Mutating a nanobody against a UPAR/Ly6 domain-containing protein

Target, a UPAR/Ly6 domain-containing protein from Percomorphaceae: MKTVIFALLVLLATTQSEALRCKCGGTYRNCRDPVETCYGSNQACASVIITVGSRPSYFQSCMSLLDCNKLNRPGISTARCCTTDLCNR

Starting nanobody, numbered sequentially along its chain: EVQLVESGGGLVQPGGSLRLSCAASGYTVSTGFNGWYRQAPGKGREFVAAIDPDGRTSYADSVKGRFTISRDNSKNTVYLQMNSLRAEDTAVYYCAAFDVRSGYKFYWGQGTQVTVSS

Folding the sequences together gives this model.
């Protein structure tokens, strides 16, 4: 009984790392779930602060690391980009 | 294909006014972030103004109170009204767009020259 449970836990552990998972939320995101699975190469978790207007807004998303870095635009947005599961919270 | 085309630049005396236009195609201005940047000779490109999908605006300190960004969604066009122009406003002005619906792409126009001189 313990051996079967241990084997199931090992199987679940070995299936966990196929794709990066990120927080999804904030303004301008139509999130189906609060956690988004990233598809494609060179993916990152983004946390973006949009500074346009009188109040900041933000969103969290999967995106390519290249696109995430392009969101550091003076006067419009800043982005924190990271590559471990759920790191963008 | 996204295209941003600036117009309305020209030569103007100090204290004068100009209105820049940025006509967009392949991109809907009402759902994106739009901005104006400028580049004076020998300097880097600097932020001037931005407007978000909700109509909220942001300005560089050097232009606050003199410049106003706006948009006309029916014409898919972003404007920069520039009043009380000074010599230091002389630059090439670039329209910029950030499209949240098309994979977070950032686009530039080709620029329009503004020259403030007596």
């Amino acid at each position: 009984m313990k051996t079967v449970i241990f084997a199931l836990l090992v199987l679940l552990a070995t299936t966990q790392s196929e794709a990066l998972r990120c927080k999804c939320g904030g303004t301008y995101r139509n999130c189906r779930d609060p956690v988004e699975t990233c598809y494609g190469s060179n993916q990152a978790c983004a946390s973006v602060i949009i500074t346009v207007g009188s109040r900041p807004s933000y969103f969290q998303s999967c995106m390519s690391l290249l696109d995430c870095n392009k969101l550091n635009r003076p006067g419009i947005s800043t982005a924190r980009c990271c590559t471990t599961d759920l790191c963008n919270r | 294909e996204v295209q941003l085309v600036e117009s309305g630049g020209g030569l103007v005396q100090p204290g004068g006014s100009l209105r820049l236009s940025c006509a967009a195609s392949g991109y809907t201005v009402s759902t994106g972030f739009n901005g104006w940047y400028r580049q004076a000779p020998g300097k880097g490109r600097e932020f001037v103004a931005a407007i978000d999908p909700d109509g909220r605006t942001s300005y560089a300190d050097s232009v606050k109170g003199r410049f106003t960004i706006s948009r006309d969604n029916s014409k898919n066009t972003v404007y920069l009204q520039m009043n009380s122009l000074r010599a230091e406003d002389t630059a090439v002005y670039y329209c910029a767009a950030f499209d949240v619906r098309s994979g977070y792409k950032f686009y530039w126009g080709q620029g329009t020259q503004v020259t403030v001189s007596s």

All structures and binding effects here are computed rather than measured, and the predictions may be mistaken.

1. The first mutant carries p.Ala50Tyr in CDR2, where the nanobody's alanine nestles against target Val52 and Ile76. The result is a predicted loss against the starting design, which remains the baseline. No reliable binding pose emerges, probably because a tyrosine ring needs more room than this spot offers.

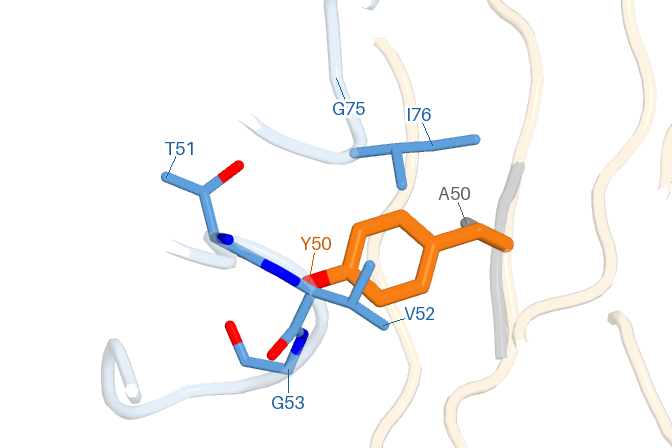
The p.Ala50Tyr mutant laid onto the baseline pose near target Val52 and Ile76, with the old side chain gray, the new one orange and target residues blue. Dashes in these pictures mark polar contacts in a single prediction; the text counts only contacts that most of the models share.

2. In CDR1, p.Gly32Ala joins p.Phe33Tyr. The glycine has no steady target contact, while the phenylalanine lies against target Tyr28, Ile50 and Val52. The pair brings a predicted loss and is dropped. The pose becomes uncertain; the added methyl might restrict the loop or the hydroxyl might fit poorly, and this mutant cannot distinguish the two.

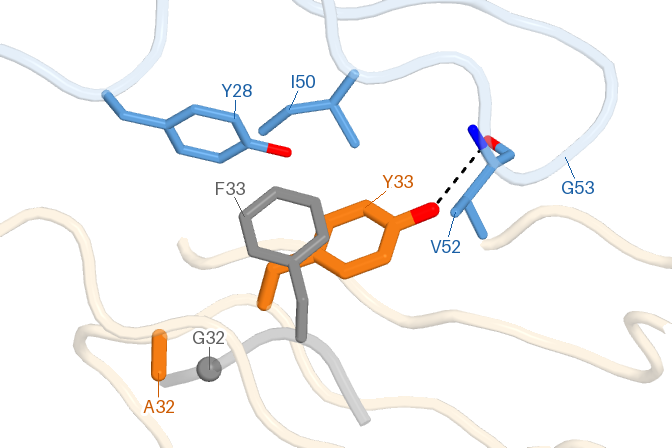
Mutations p.Gly32Ala and p.Phe33Tyr near target Tyr28, Ile50 and Val52.

3. This mutant combines p.Ile51Leu and p.Thr57Tyr in CDR2 with p.Phe98Tyr in CDR3. Ile51 grazes target Val52, Thr57 makes a backbone-to-backbone hydrogen bond with target Gly53, and Phe98 touches target Leu71. Predicted binding is essentially unchanged, so the baseline stays. Tyr98 additionally reaches target Phe59, and nanobody Ser58 bonds to the Gly53 backbone as position 57 lets go. These exchanges may cancel out.

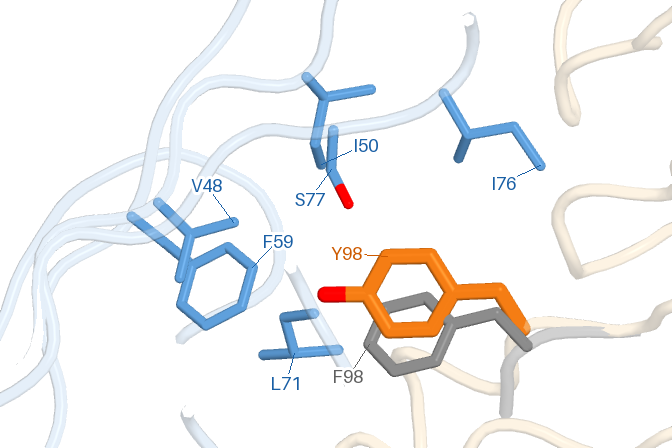
Mutation p.Phe98Tyr near target Ile50, Phe59 and Leu71.

4. Next come p.Phe33Tyr, p.Ser58Asn and p.Tyr104Phe, one in each CDR. Phe33 meets target Tyr28, Ile50 and Val52, and Ser58 touches target Val52. Tyr104 hydrogen-bonds to target Arg29 and Ser61 while resting on Arg29, Phe59 and Met63. Together they give a predicted gain and become the baseline.

Tyr33 adds a hydrogen bond to target Tyr28. Asn58, whose amide can both donate and accept, bonds to the target backbone at Thr51, Gly53 and Gly75, although nanobody Thr57 loses its bond. Phe104 gives up its hydrogen bonds but also contacts target Tyr28. No single mutation can be credited, but the tolerance of Tyr33 casts suspicion on Ala32 in mutant 2.

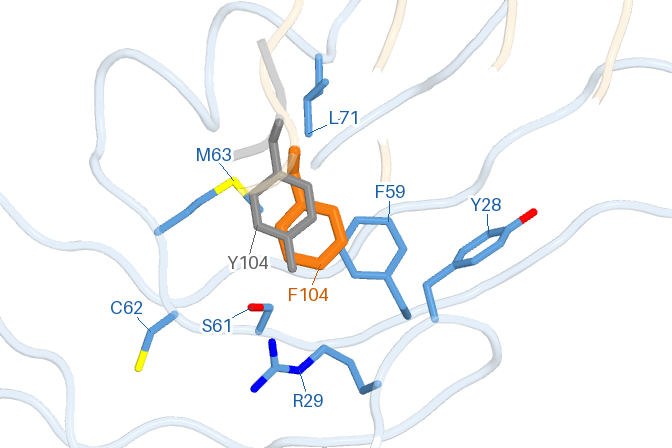
Mutation p.Tyr104Phe near target Tyr28, Arg29, Phe59 and Met63.

5. Here p.Ile51Trp accompanies p.Gly103Asn and p.Phe104Tyr. Ile51 and Gly103 only brush target Val52 and Asp67, respectively, while Phe104 sits against target Tyr28, Arg29, Phe59 and Met63. A large predicted loss rules the set out. No dependable pose is found. Since the starting design accommodates Tyr104, the bulky tryptophan or the replacement of a flexible glycine is the likelier cause.

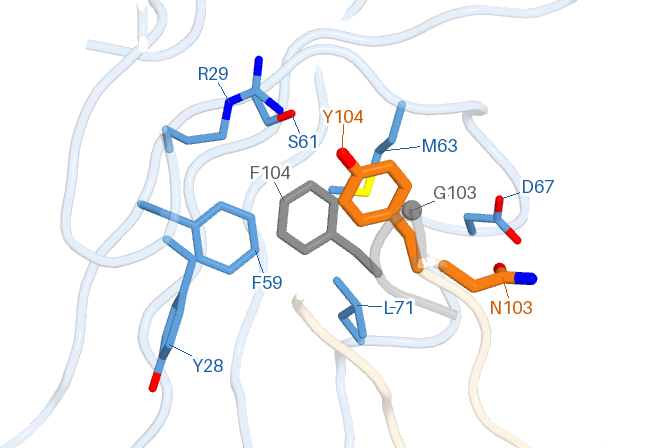
Mutations p.Gly103Asn and p.Phe104Tyr laid onto the baseline pose near target Arg29, Phe59 and Asp67.

6. The mutation p.Gly35His alters a CDR1 residue that just grazes target Ile76. The predicted loss is large, and glycine stays. The complex has no trustworthy pose, suggesting that the glycine leaves space needed by the target or by neighbouring nanobody side chains.

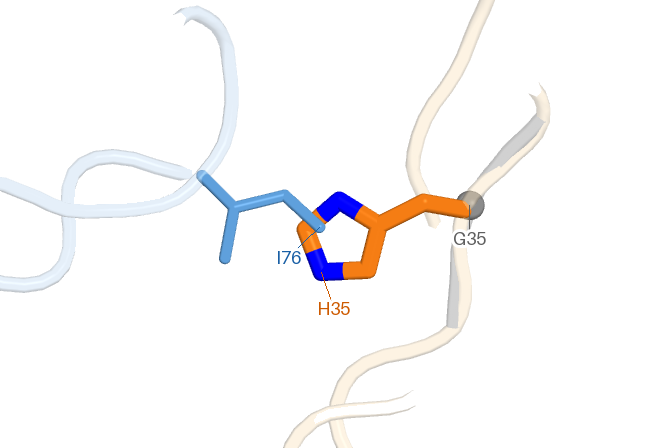
The p.Gly35His mutant laid onto the baseline pose beside target Ile76.

7. With p.Phe104Asn, a small amide replaces the CDR3 ring that contacts target Tyr28, Arg29, Phe59 and Met63. This alone produces a large predicted loss and is discarded. The pose is no longer well defined. Asparagine probably cannot cover the largely hydrophobic patch that either phenylalanine or tyrosine can.

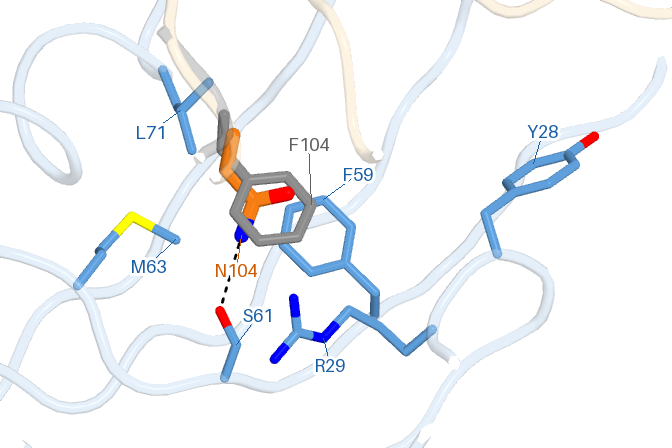
Mutation p.Phe104Asn near target Tyr28, Arg29, Phe59 and Met63.

8. This mutant carries p.Tyr33Lys, p.Phe104Asp and p.Lys105Ser. Tyr33 bonds to target Tyr28 and touches Ile50 and Val52, Phe104 covers the patch around target Phe59, and Lys105 forms a salt bridge with target Asp67. The baseline survives, as the trio shows a large predicted loss. No credible pose remains. Charges are costly to bury against nonpolar surfaces, and serine cannot make a salt bridge, so all three may contribute.

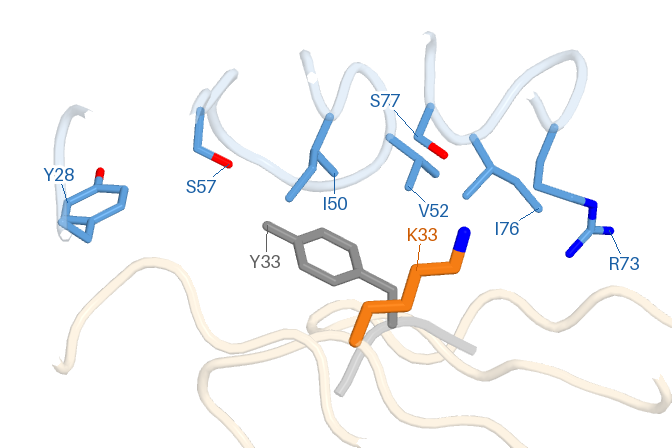
Mutation p.Tyr33Lys near target Tyr28, Ile50 and Val52.

9. Two CDR2 neighbours change in p.Asp52Asn and p.Pro53Val. Asp52 rests against target Val52, and Pro53 has no steady contact in this baseline. The outcome is a large predicted loss, and the pair is set aside. The pose is unresolved. Proline restricts the backbone, so removing it could unsettle the loop, though the two effects are not separated here.

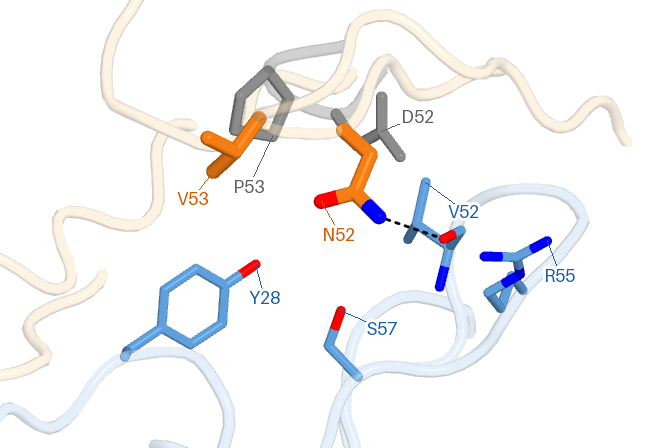
Mutations p.Asp52Asn and p.Pro53Val near target Tyr28, Val52 and Arg55.

10. The single mutation p.Thr57Ile affects a CDR2 residue now only skimming target Val52 and Gly53. A predicted loss follows, so threonine is kept. Ile57 makes no steady contact, and nanobody Arg56 is no longer close to the like-charged target Arg55. That should, if anything, help, so the contacts do not explain the result.

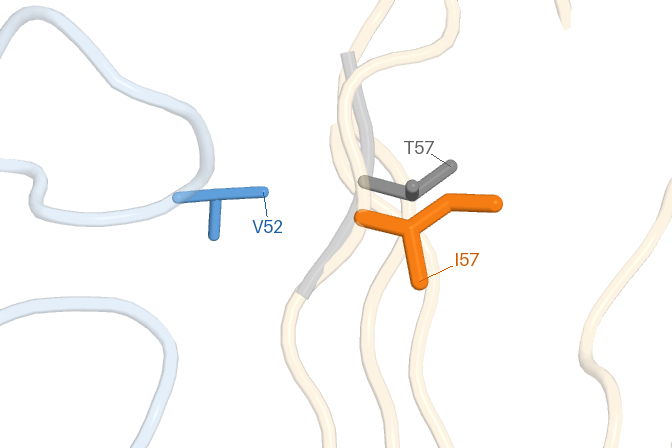
Mutation p.Thr57Ile near target Val52.

11. Now p.Tyr33Phe, p.Asn58Lys and p.Val100Pro are combined. Tyr33 hydrogen-bonds to target Tyr28, Asn58 bonds to the target backbone at Thr51, Gly53 and Gly75, and Val100 in CDR3 touches target Tyr28. The prediction is about level with the baseline, which stands. Phe33 keeps the ring contacts without the hydrogen bond, Lys58 bonds to target Thr51 and Gly75, and Pro100 also reaches target Phe59. New contacts plausibly offset the lost ones.

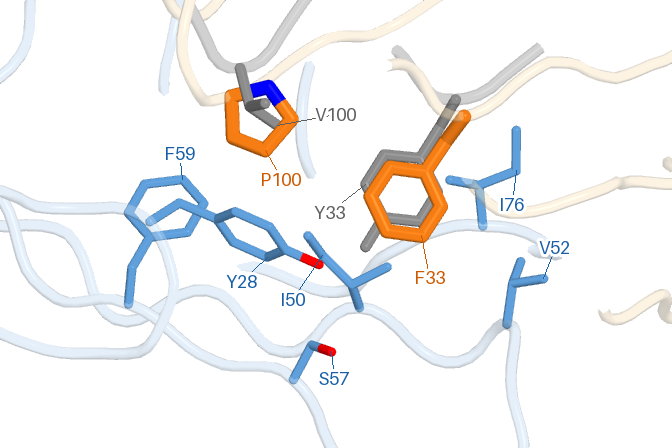
Mutations p.Tyr33Phe and p.Val100Pro near target Tyr28, Ile50 and Phe59.

12. The mutations p.Asn58Gly and p.Lys105Pro replace the amide that bonds to the target's Thr51, Gly53 and Gly75 backbone and the lysine paired with target Asp67. They cause a large predicted loss and go no further. The mutant has no convincing pose. Two polar anchors vanish at once, and proline may also distort CDR3.

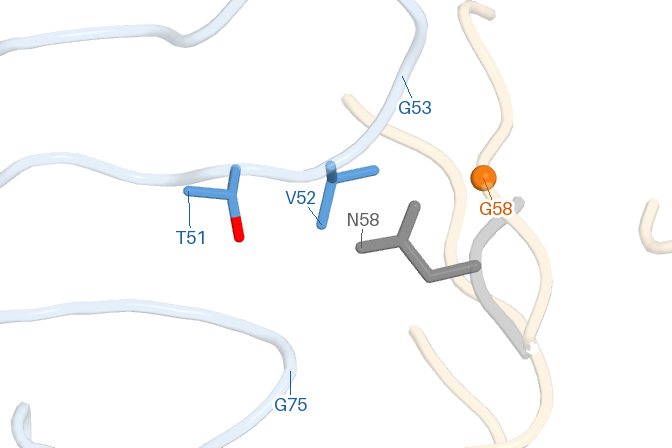
Mutation p.Asn58Gly near target Thr51, Val52, Gly53 and Gly75.

13. In this mutant, p.Asp52Asn is paired with p.Phe98Leu. Asp52 touches target Val52, and Phe98 now meets target Ile50, Phe59 and Leu71. A predicted gain makes this the baseline. Asn52 adds a hydrogen bond to the Val52 backbone, while Leu98 keeps Ile50 and Leu71 but leaves Phe59. Nanobody Tyr37 picks up target Arg73, and Asn58 loses its bond to target Gly75.

A neutral amide may suit the nonpolar valine better than a charge, and leucine may fit more comfortably, but neither is tested alone. The result also points to Val53 as the likelier problem in mutant 9.

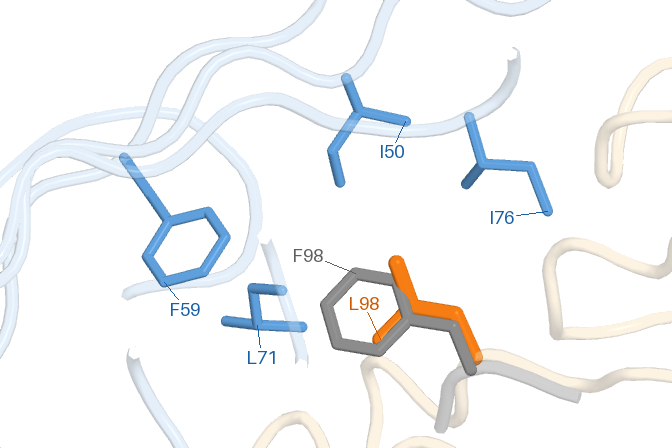
Mutation p.Phe98Leu near target Ile50, Phe59 and Leu71.

14. The mutation p.Gly103Ser gives a side chain to a CDR3 position with no steady target contact. It yields a predicted gain and is carried into the baseline. Ser103 makes no steady contact either, although framework Tyr37 gains a hydrogen bond to the backbone of target Arg73. Direct contacts offer no explanation; serine may steady the loop.

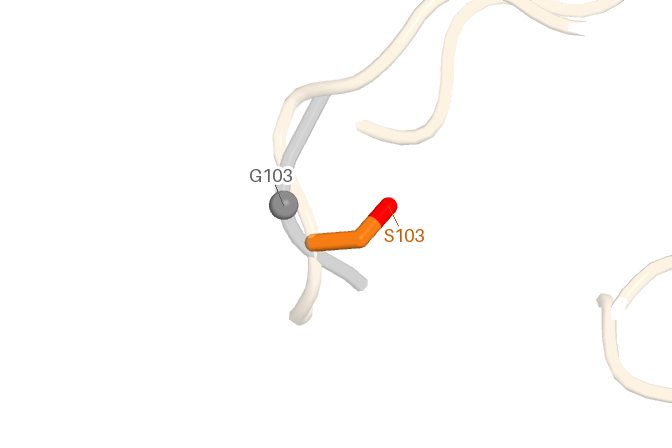
Mutation p.Gly103Ser, with no target residue close enough to be drawn.

15. With p.Ala50Val, two methyl groups are added to the alanine lying against target Val52 and Ile76. Alanine stays, because the predicted loss is large. The pose shifts and Val50 only grazes target Val52. CDR2 gains contacts with target Tyr28, but nanobody Tyr33 loses its bond to that residue and Tyr37 loses target Arg73. As with tyrosine in mutant 1, extra bulk seems not to fit.

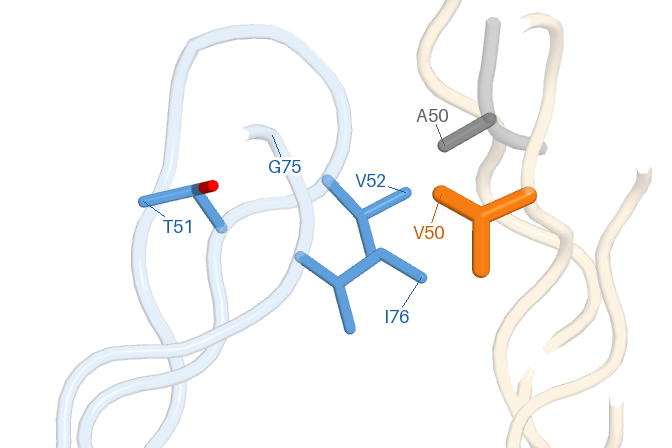
Mutation p.Ala50Val near target Val52, Gly75 and Ile76.

16. This mutant brings together p.Arg56Pro, p.Val100Asp and p.Phe104Tyr. Arg56 in CDR2 touches target Gly53, Val100 touches target Tyr28, and Phe104 contacts target Tyr28, Arg29 and Phe59. The set is rejected with a large predicted loss. Its pose cannot be placed with confidence. Proline may strain CDR2, and aspartate puts a charge beside an aromatic surface; Tyr104, tolerated at the start, is less suspect.

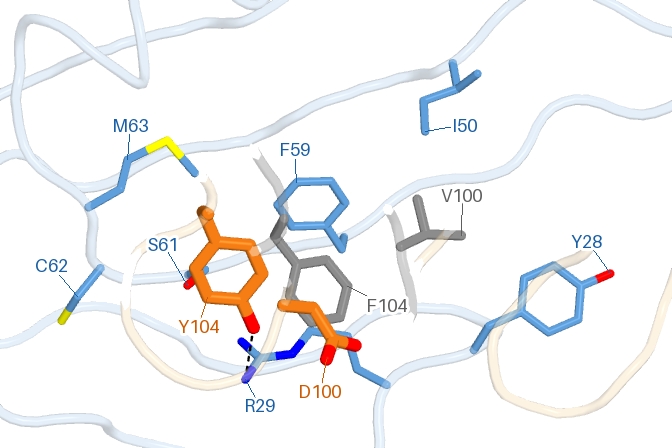
Mutations p.Val100Asp and p.Phe104Tyr near target Tyr28, Arg29 and Phe59.

17. Here the mutations are p.Tyr33Glu, p.Lys105Ser and p.Phe106Ile. Tyr33 bonds to target Tyr28 and Ser57 beside Ile50 and Val52, and Lys105 pairs with target Asp67. Phe106 in CDR3 spans target Lys70, Leu71, Arg73 and Ile76. A large predicted loss leaves the baseline in place. No reliable pose appears. Two broad rings and a salt bridge are removed together, so the blame cannot be divided.

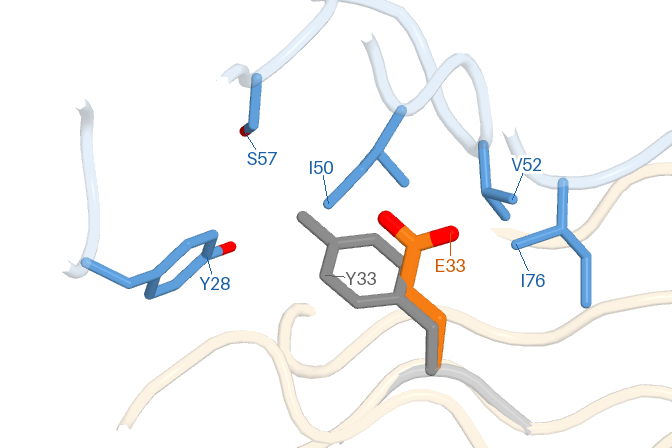
Mutation p.Tyr33Glu laid onto the baseline pose near target Tyr28, Ile50, Val52 and Ser57.

18. The mutations p.Asn34Trp, p.Arg56Ser and p.Asn58Ser span CDR1 and CDR2. Asn34 brushes target Ile76, Arg56 touches target Gly53, and Asn58 bonds to the target backbone at Thr51 and Gly53. The predicted loss is large, and none is kept. Trp34 and Ser56 make no steady contact, and Ser58 retains only the Gly53 bond. Nanobody Tyr33 loses its bond to target Tyr28, and Tyr37 loses target Arg73. The tryptophan may disturb the loop, though it is not tested alone.

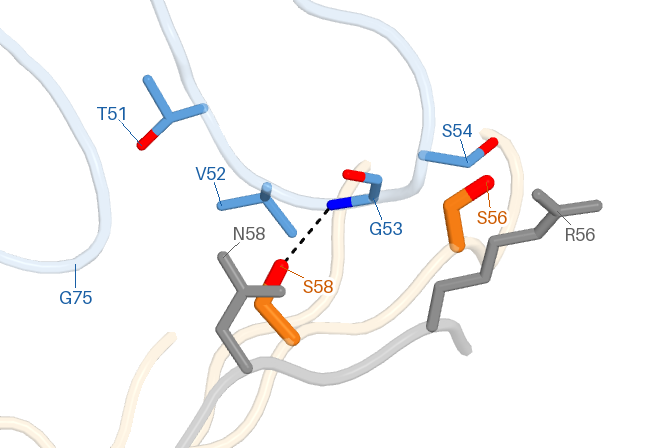
Mutations p.Arg56Ser and p.Asn58Ser near target Thr51, Val52 and Gly53.

The best design is mutant 14, which carries p.Phe33Tyr, p.Asp52Asn, p.Ser58Asn, p.Phe98Leu, p.Gly103Ser and p.Tyr104Phe. It shows a large predicted gain over the start, with a confidently modelled interface.

Final nanobody: EVQLVESGGGLVQPGGSLRLSCAASGYTVSTGYNGWYRQAPGKGREFVAAINPDGRTNYADSVKGRFTISRDNSKNTVYLQMNSLRAEDTAVYYCAALDVRSSFKFYWGQGTQVTVSS

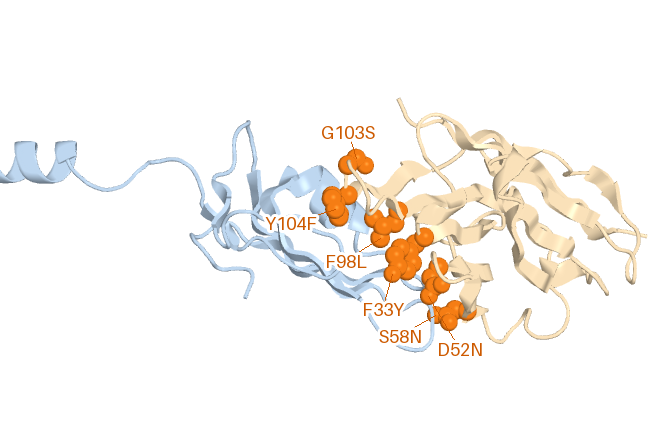
The final complex, with the target pale blue, the nanobody pale orange and side chains that differ from the start as orange spheres.

For this target, the predictions favor nonpolar cover edged with hydrogen bonds. Nanobody position 33 suits an aromatic ring against target Tyr28, Ile50 and Val52, and position 104 needs one over target Tyr28, Arg29 and Phe59. Leu98 and Val100 add hydrophobic contact with target Ile50, Leu71 and Tyr28. Phe106 and framework Tyr37, Phe47 and Trp108 cover the target surface from Lys70 to Ile76, though these framework residues are never varied.

The favored polar contacts are amides at nanobody positions 52 and 58, which bond to the target backbone from Thr51 to Gly53, and Lys105 opposite target Asp67. Their support comes only from combined mutations. Serine is favored over glycine at position 103, apparently for an indirect reason.

The predictions also favor keeping nanobody Gly35 and Ala50 small and retaining Thr57 and, less certainly, Gly32 and Pro53. They argue against bulk beside target Val52 and Ile76, and against exchanging the interface's aromatic rings for charged or small polar side chains.